The target is a DUF4369 domain-containing protein from Bacteroidota, possibly just one domain of it. The site considered here spans strand, loop and helical residues, mixing hydrophobic and charged side chains.

Target sequence: MKKIVFFSLLASLFVLFHSCRKEDDKVAETIVNVKVQDISGAKQGVTVYMFKKDNGPGTTFFKPFFADKTVVTESNGVATFKLQEVYDLEVINHQSTLYFGVFDNNTPKGHVGVTIEKGQTKSATINLQ

Starting nanobody: EVQLVESGGGVVQPGGSLRLSCAASGFIFKRSRMYWYRQAAGIERELIASITLFDFINYVDSVKGRFTISRDNSENTMYLQMNSLRAEDTGLYYCASNPRFGPPFTSQFAYWGQGTLVTVSS

This is the structural model for those sequences.
């Protein structure tokens, strides 16, 4: 069925299978999109700091110096974190919660927690205080 | 057994340069956040630079622009390139690692090297 159906559904199904096969052959990236906004709307040029679970809000390590990664928001107010490395290096084998924060010096201005999963794209929003 | 061994310290004139190395063993170096600390005589250790597994780098203001931290995962070695050295940079330089729980302390959750001495004098 697999080979025969693959070849017997020529132009239309071949195009569909070709698209699916290309996407099926790629390792899906692990991505978190963090939007930053206030009452006036999305905020470009804002540094978003990422923290592993143990350094999240309420800990003494929830400060810029102890971040694991940063991304600056683009014109749409979104910071895109490409995180496949945490699975490729086996830092995280299943799912884990990461925290994302915005700071004025060491003062938190907003944060959000995101539970990441291998090969998934997650979205979250930080509403600035 | 975790071991961190610093090297590259020495005597240098103001404005000079040194490159420190921290050779690591006994843990998964590529997955670890690494730190440089320094200690001047009579003062507590000061955190000066850090580098994460994502190569995210932080410096304290007093060394920003003059010091460069880097790492080589294939050699399990972290480096500190120190340029434009000043008398106030004199001290014992330590590398440290705490791969699971924030910055290293003198507490039970920190791994430290023995230190390498940097002396900046005219």

Every structure and outcome below is computed, and nothing rests on a binding measurement. Numbering is sequential along each chain, not by an antibody scheme. Substituted residues are the binder's, and the residues they touch are the target's. Each trial modifies the template, meaning the best design so far.

## Trial 1

Leucine goes in place of Phe56 in CDR2, with proline in place of Phe105 and leucine in place of Ala110 in CDR3. The starting design has no reliable pose to read contacts from. The variant outperforms it in silico and becomes the template. Leu56 lies against Ala67, Asp68, Lys69 and Thr70, Pro105 meets Phe61, and Leu110 finds no lasting partner. The new packing may settle the pose, but the credit cannot be divided.

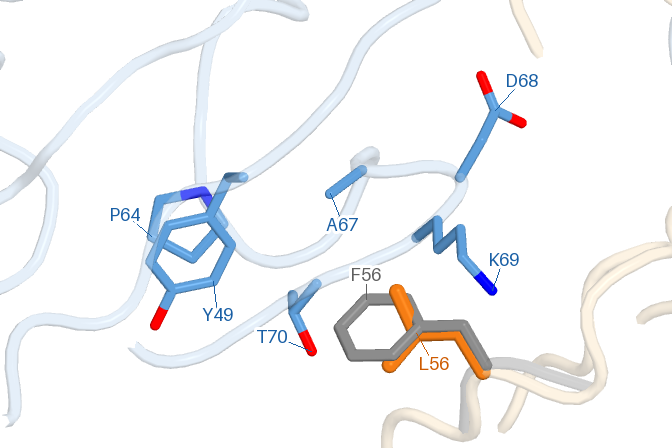
Leucine in place of Phe56 near target Ala67 to Thr70, with the old side chain gray, the new orange and target residues blue. Only one of the repeated predictions is pictured each time, with dashes for its possible hydrogen bonds; some don't hold up in repeat predictions, and the text doesn't count them.

## Trial 2

Serine goes in place of CDR2's Leu53, which grazes Asp68. This underperforms in silico. No dependable pose emerges, suggesting that leucine's hydrophobic bulk matters more than its light contact implies.

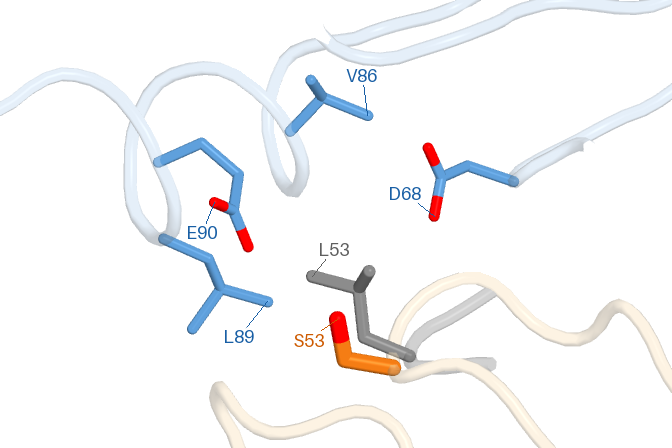
Serine in place of Leu53, near target Asp68 and Leu89.

## Trial 3

This trial puts serine in place of Thr52 (CDR2), arginine in place of Gly102 and glycine in place of Gln108 (both CDR3). Thr52 hydrogen-bonds to the Asp68 backbone, Gly102 brushes Lys52, and Gln108 has no regular partner. The variant underperforms badly in silico. Its placement is uncertain, and the cause cannot be isolated.

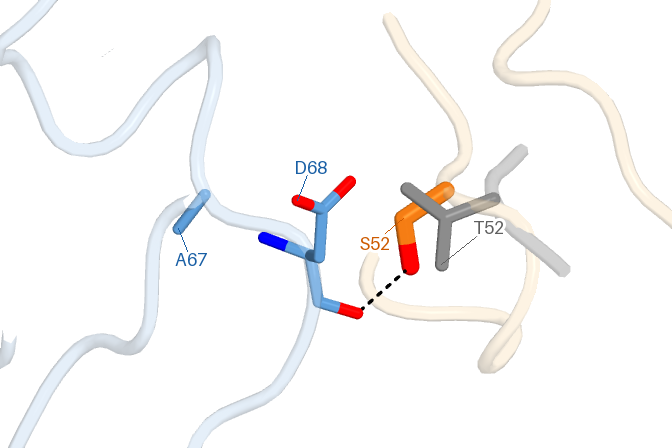
Serine in place of Thr52, beside target Ala67 and Asp68.

## Trial 4

Serine goes in place of Arg33 (CDR1), methionine in place of Asn58 (CDR2) and aspartate in place of Asn98 (CDR3). Arg33 salt-bridges Asp68 and hydrogen-bonds to the Phe66 and Ala67 backbone, Asn58 bonds to the Phe65 backbone, and Asn98 touches nothing consistently.

In silico the combination outperforms the template and replaces it. The pose shifts: Asp98 salt-bridges Lys52, Met58 covers Pro64 and Phe65, and Ser33 skims Asp68. Binder Arg31 gains a hydrogen bond to the Leu89 backbone, Tyr35 reaches Phe66, and Phe54 trades Met50 for Glu85. Together these gains apparently outweigh the lost polar bonds.

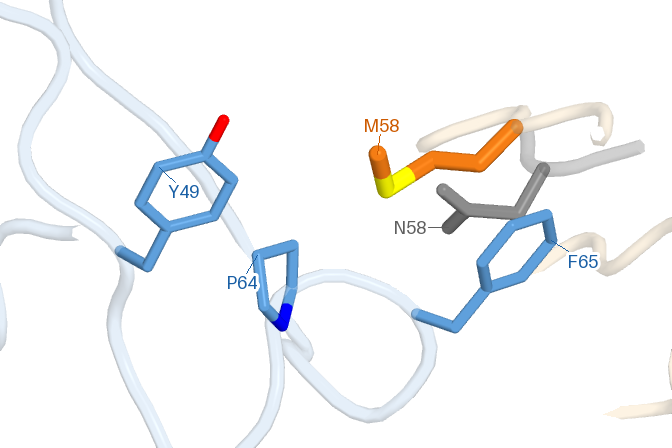
Methionine in place of Asn58, near target Pro64 and Phe65.

## Trial 5

Asparagine in place of Asp98 comes with leucine in place of Phe101 and serine in place of Gln108, all in CDR3. Asp98 pairs with Lys52, Phe101 rests on Lys52, Asp68 and Val91, and Gln108 is unengaged. The result underperforms heavily in silico. In a shifted pose, Ser108 reaches Phe61, but Asn98 only grazes Lys52 and Asn55, and Leu101 disengages. Losing the charge pair and ring is the likely cost.

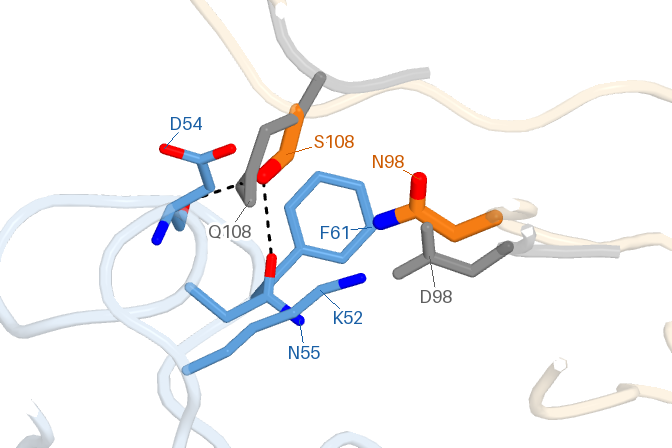
Serine in place of Gln108 and asparagine in place of Asp98, with target Lys52 and Phe61.

## Trial 6

Threonine goes in place of Ser33, glycine in place of Leu56 and methionine in place of Phe101. Ser33 skims Asp68, Leu56 spans Ala67 to Thr70, and Phe101 contacts Lys52, Asp68 and Val91. This set underperforms by a wide margin in silico. The model cannot place it reliably, plausibly because two packing surfaces shrink together.

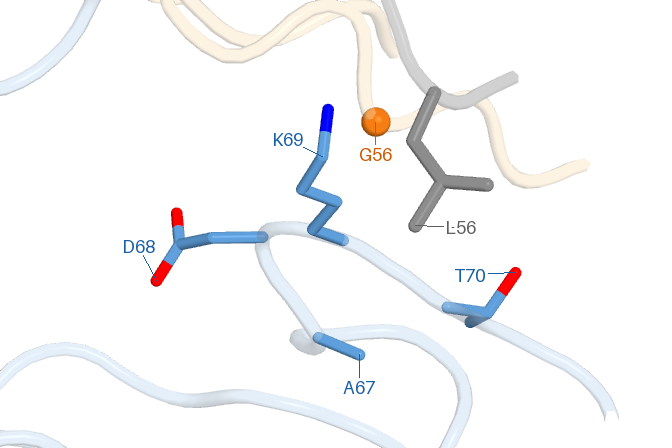
Glycine in place of Leu56, beside target Ala67 to Thr70.

## Trial 7

The substitutions are asparagine in place of Met58, valine in place of Phe101 and glycine in place of the unengaged Gln108. Met58 covers Pro64 and Phe65, while Phe101 meets Lys52, Asp68 and Val91. In silico, the variant greatly underperforms. Asn58 keeps only Phe65, and neither Val101 nor Gly108 holds a contact. Binder Phe54 also loses Leu89, and Leu56 loses Asp68, suggesting broadly looser packing.

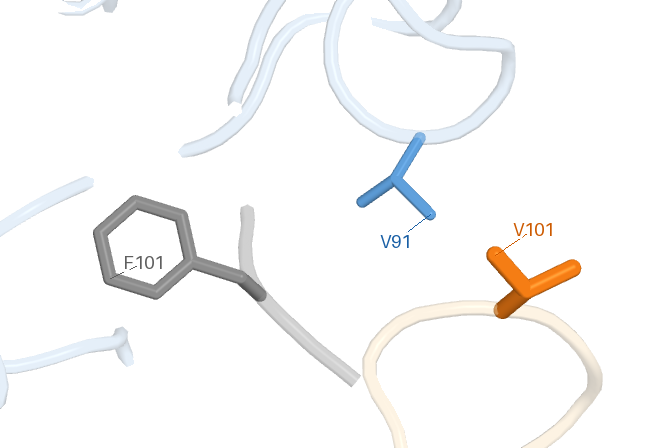
Valine in place of Phe101 near target Val91, with the old binder laid onto the new pose.

## Trial 8

Asparagine goes in place of Arg31 (CDR1), phenylalanine in place of Met58 and aspartate in place of the unengaged Gln108. Arg31 bonds to the Leu89 backbone, salt-bridges Glu90 and touches Val91; Met58 covers Pro64 and Phe65. The design underperforms severely in silico. It lacks a credible pose, perhaps because short, neutral asparagine cannot replace arginine, though the other substitutions may contribute.

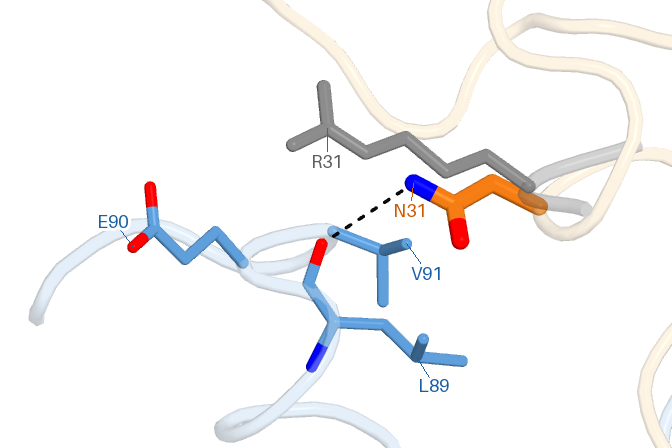
Asparagine in place of Arg31, near target Leu89, Glu90 and Val91.

## Trial 9

Here we have asparagine in place of Thr52, arginine in place of Met58 and tryptophan in place of CDR3's Pro103. Thr52 bonds to Asp68, Met58 sits on Pro64 and Phe65, and Pro103 has no stable partner. The trio falls far short of the template in silico. Docking becomes uncertain, and a charge facing that nonpolar patch is one possible cause.

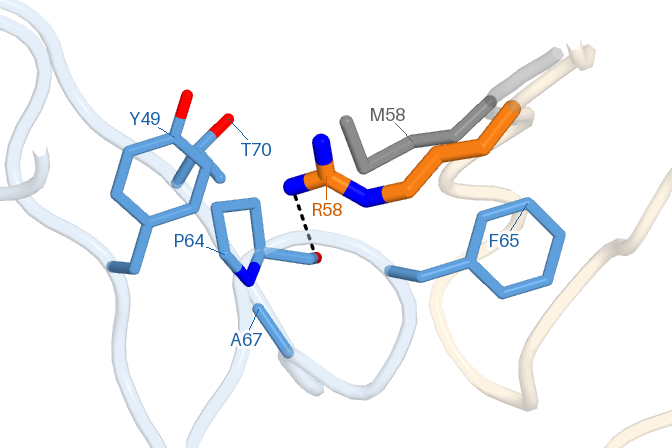
Arginine in place of Met58, near target Pro64 and Phe65.

## Trial 10

Tryptophan goes in place of Tyr59 (CDR2), lysine in place of Arg100 (CDR3) and arginine in place of Gly102. Tyr59 grazes Phe65, Arg100 brushes Lys52 and Asp54, and Gly102 has no steady partner. This underperforms in silico. Lys100 nevertheless leans on Lys52 and salt-bridges Asp68, while Trp59 skims Phe65 and Arg102 skims Asp54. These contacts do not explain the decline.

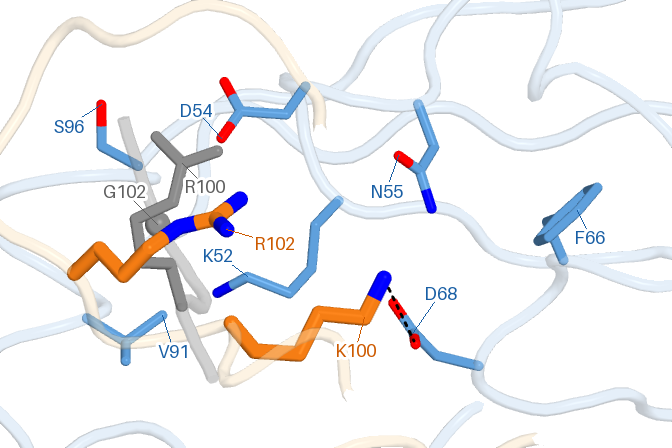
Lysine in place of Arg100 and arginine in place of Gly102, with target Lys52, Asp54 and Asp68.

## Trial 11

Lysine in place of Thr52 joins methionine in place of Leu56 and lysine in place of the unengaged Gln108. Thr52 and Leu56 both sit along the target's Ala67 to Thr70 stretch. The variant underperforms sharply in silico. No convincing pose remains, possibly because lysine is too long for threonine's spot against the backbone.

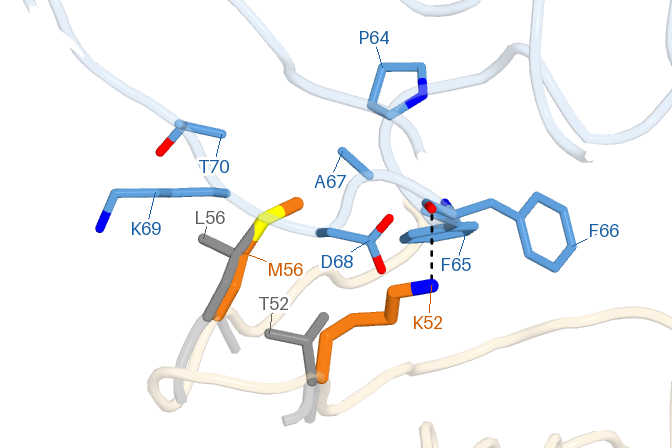
Methionine in place of Leu56 and lysine in place of Thr52, along target Pro64 to Thr70.

## Trial 12

Serine is tried again in place of Leu53, which now rests on Val91. In silico it underperforms, this time by a lot. The pose shifts and Ser53 merely brushes Leu89. Both isolated tests point to a need for nonpolar bulk here.

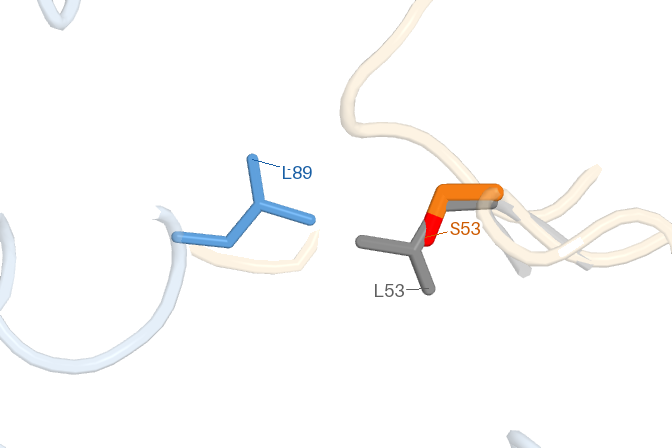
Serine in place of Leu53 near target Leu89, with the old binder laid onto the new pose.

## Trial 13

Glutamine goes in place of Thr52, isoleucine in place of Leu53 and arginine in place of Tyr59. The old residues touch Asp68, Val91 and, faintly, Phe65, respectively. Together the substitutions underperform in silico. Gln52 bonds to the backbone at Phe65 and Ala67 instead of Asp68, Ile53 only grazes Leu89 and Val91, and Arg59 skims Phe65. The relocated bonding or thinner packing could be responsible.

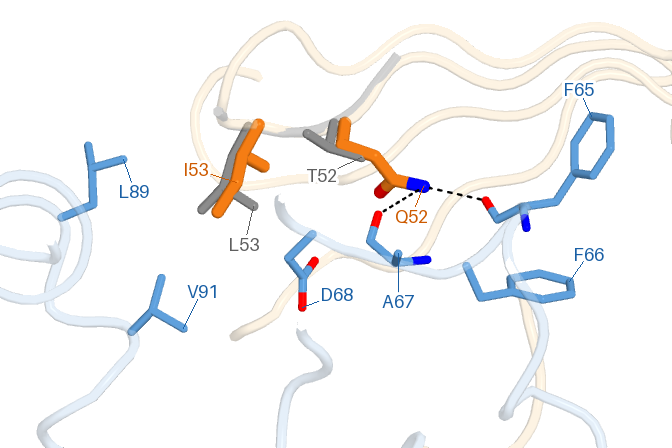
Glutamine in place of Thr52 and isoleucine in place of Leu53, with target Phe65, Ala67, Asp68 and Val91.

## Trial 14

This trial puts tyrosine in place of Phe54 (CDR2), asparagine in place of Tyr59 and glutamate in place of Pro104 (CDR3). Phe54 nestles against Asp68, Glu85, Val86 and Leu89, Tyr59 grazes Phe65, and Pro104 is unengaged. The design underperforms greatly in silico. Tyr54 swaps Leu89 for Lys69, while contacts at the other two positions are unchanged. The added hydroxyl may suit this partly hydrophobic patch poorly.

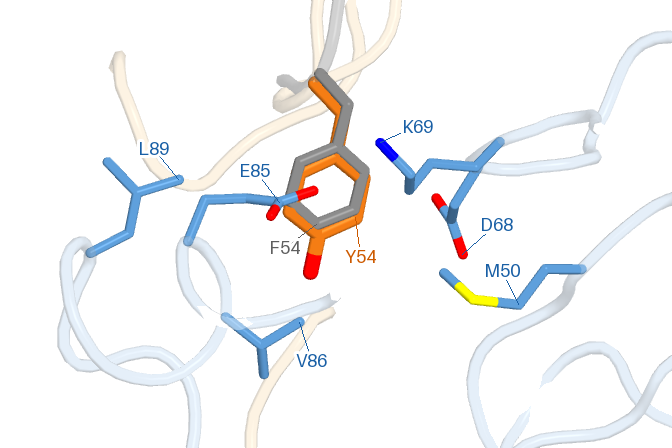
Tyrosine in place of Phe54, near target Lys69, Glu85, Val86 and Leu89.

## Trial 15

Serine alone goes in place of Thr52, which touches Asp68 and hydrogen-bonds to its backbone. It outperforms the template by a large margin in silico and is carried forward. Ser52 makes the same contacts, so they do not explain the gain; dropping a methyl group may ease a tight fit. Trial 3's loss therefore probably reflects its other substitutions or its earlier template.

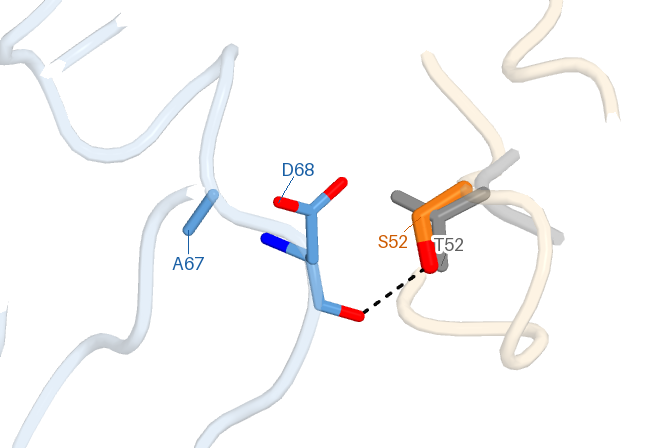
Serine in place of Thr52, beside target Ala67 and Asp68.

## Trial 16

Arginine goes in place of CDR1's Lys30, which leans on Leu89. The two designs perform about equally in silico, so the template stays. Arg30 keeps the contact, suggesting either long, basic side chain serves.

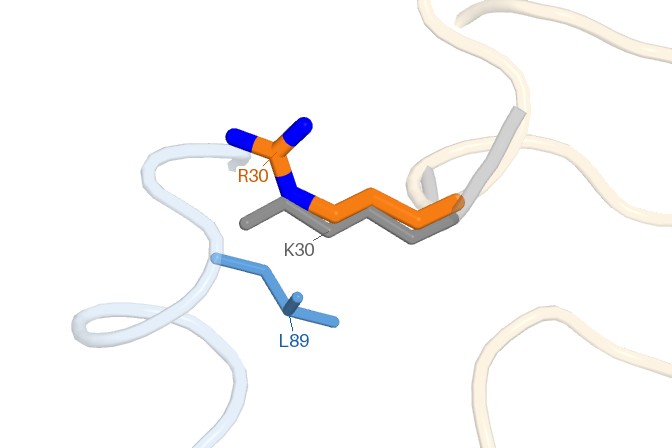
Arginine in place of Lys30, beside target Leu89.

## Trial 17

Asparagine goes in place of Ser52, tyrosine in place of Phe101 and aspartate in place of the unengaged Pro103. Ser52 bonds to the Asp68 backbone, and Phe101 contacts Lys52, Asp68, Val91 and Ile92. In silico the variant underperforms. Asn52 adds a bond to the Ala67 backbone, Tyr101 hydrogen-bonds to Asp68 but leaves Val91 and Ile92 for Leu89 and Glu90, and Asp103 stays free. Binder Arg31 loses its backbone bond and salt bridge, which may cost more than the new bonds return.

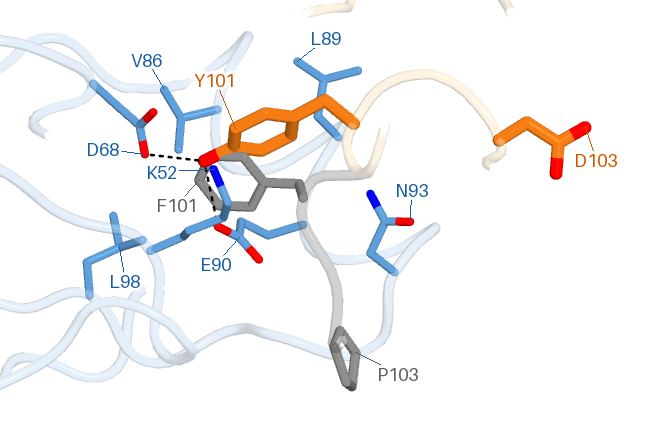
Tyrosine in place of Phe101 and aspartate in place of Pro103, with target Lys52, Asp68, Leu89 and Glu90.

## Trial 18

Valine goes in place of Tyr35 (CDR1), with arginine in place of both Phe54 and Pro104. Tyr35 meets Phe66, Phe54 lies among Asp68, Lys69, Glu85, Val86 and Leu89, and Pro104 brushes target Asp54. The result underperforms heavily in silico. No trustworthy pose is found, plausibly because two packing rings disappear at once.

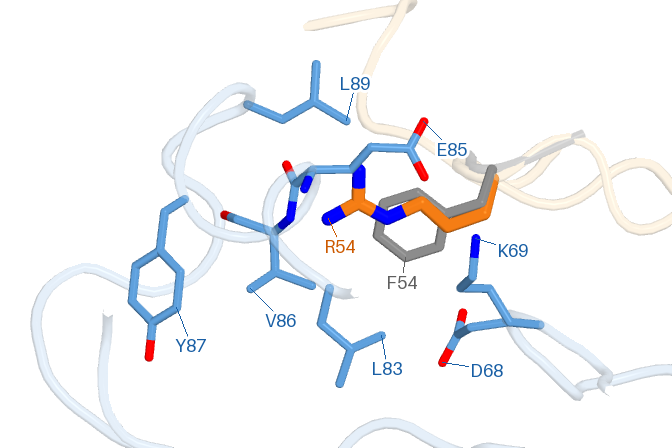
Arginine in place of Phe54 near target Glu85, Val86 and Leu89, with the variant laid onto the earlier pose.

## What the predictions favor

The best design comes from trial 15 and far outperforms the start in silico. It carries Ser33, Ser52, Leu56, Met58, Asp98, Pro105 and Leu110.

Final sequence: EVQLVESGGGVVQPGGSLRLSCAASGFIFKRSSMYWYRQAAGIERELIASISLFDLIMYVDSVKGRFTISRDNSENTMYLQMNSLRAEDTGLYYCASDPRFGPPPTSQFLYWGQGTLVTVSS

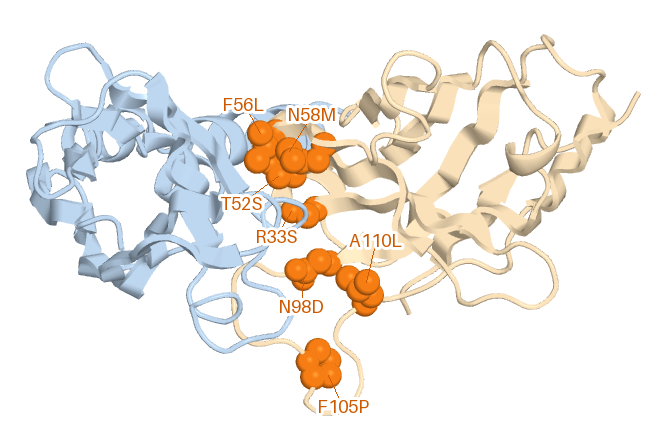
The final complex, with the target pale blue, the binder pale orange and side chains that differ from the start as orange spheres.

The predictions favor a largely hydrophobic CDR2: Leu53, Phe54 against target Val86 and Leu89, Leu56 along Ala67 to Thr70, and Met58 over Pro64 and Phe65. Beside these, they prefer a small serine at 52, bonded to the Asp68 backbone. Binder Phe101 covers Val91 and Ile92, while Tyr35, Phe109 and framework Leu47 and Val60 meet the target's loop phenylalanines. Two charge pairs complete the modelled interface, binder Arg31 with target Glu90 and binder Asp98 with target Lys52.

Single substitutions support only the preferences at 52 and 53 and the tolerance at 30; the rest is inferred from contacts and combined substitutions. With that caveat, the predictions argue against serine at 53, long side chains at 52, replacing the phenylalanines at 54 and 101, and giving up either charge pair for new polar contacts.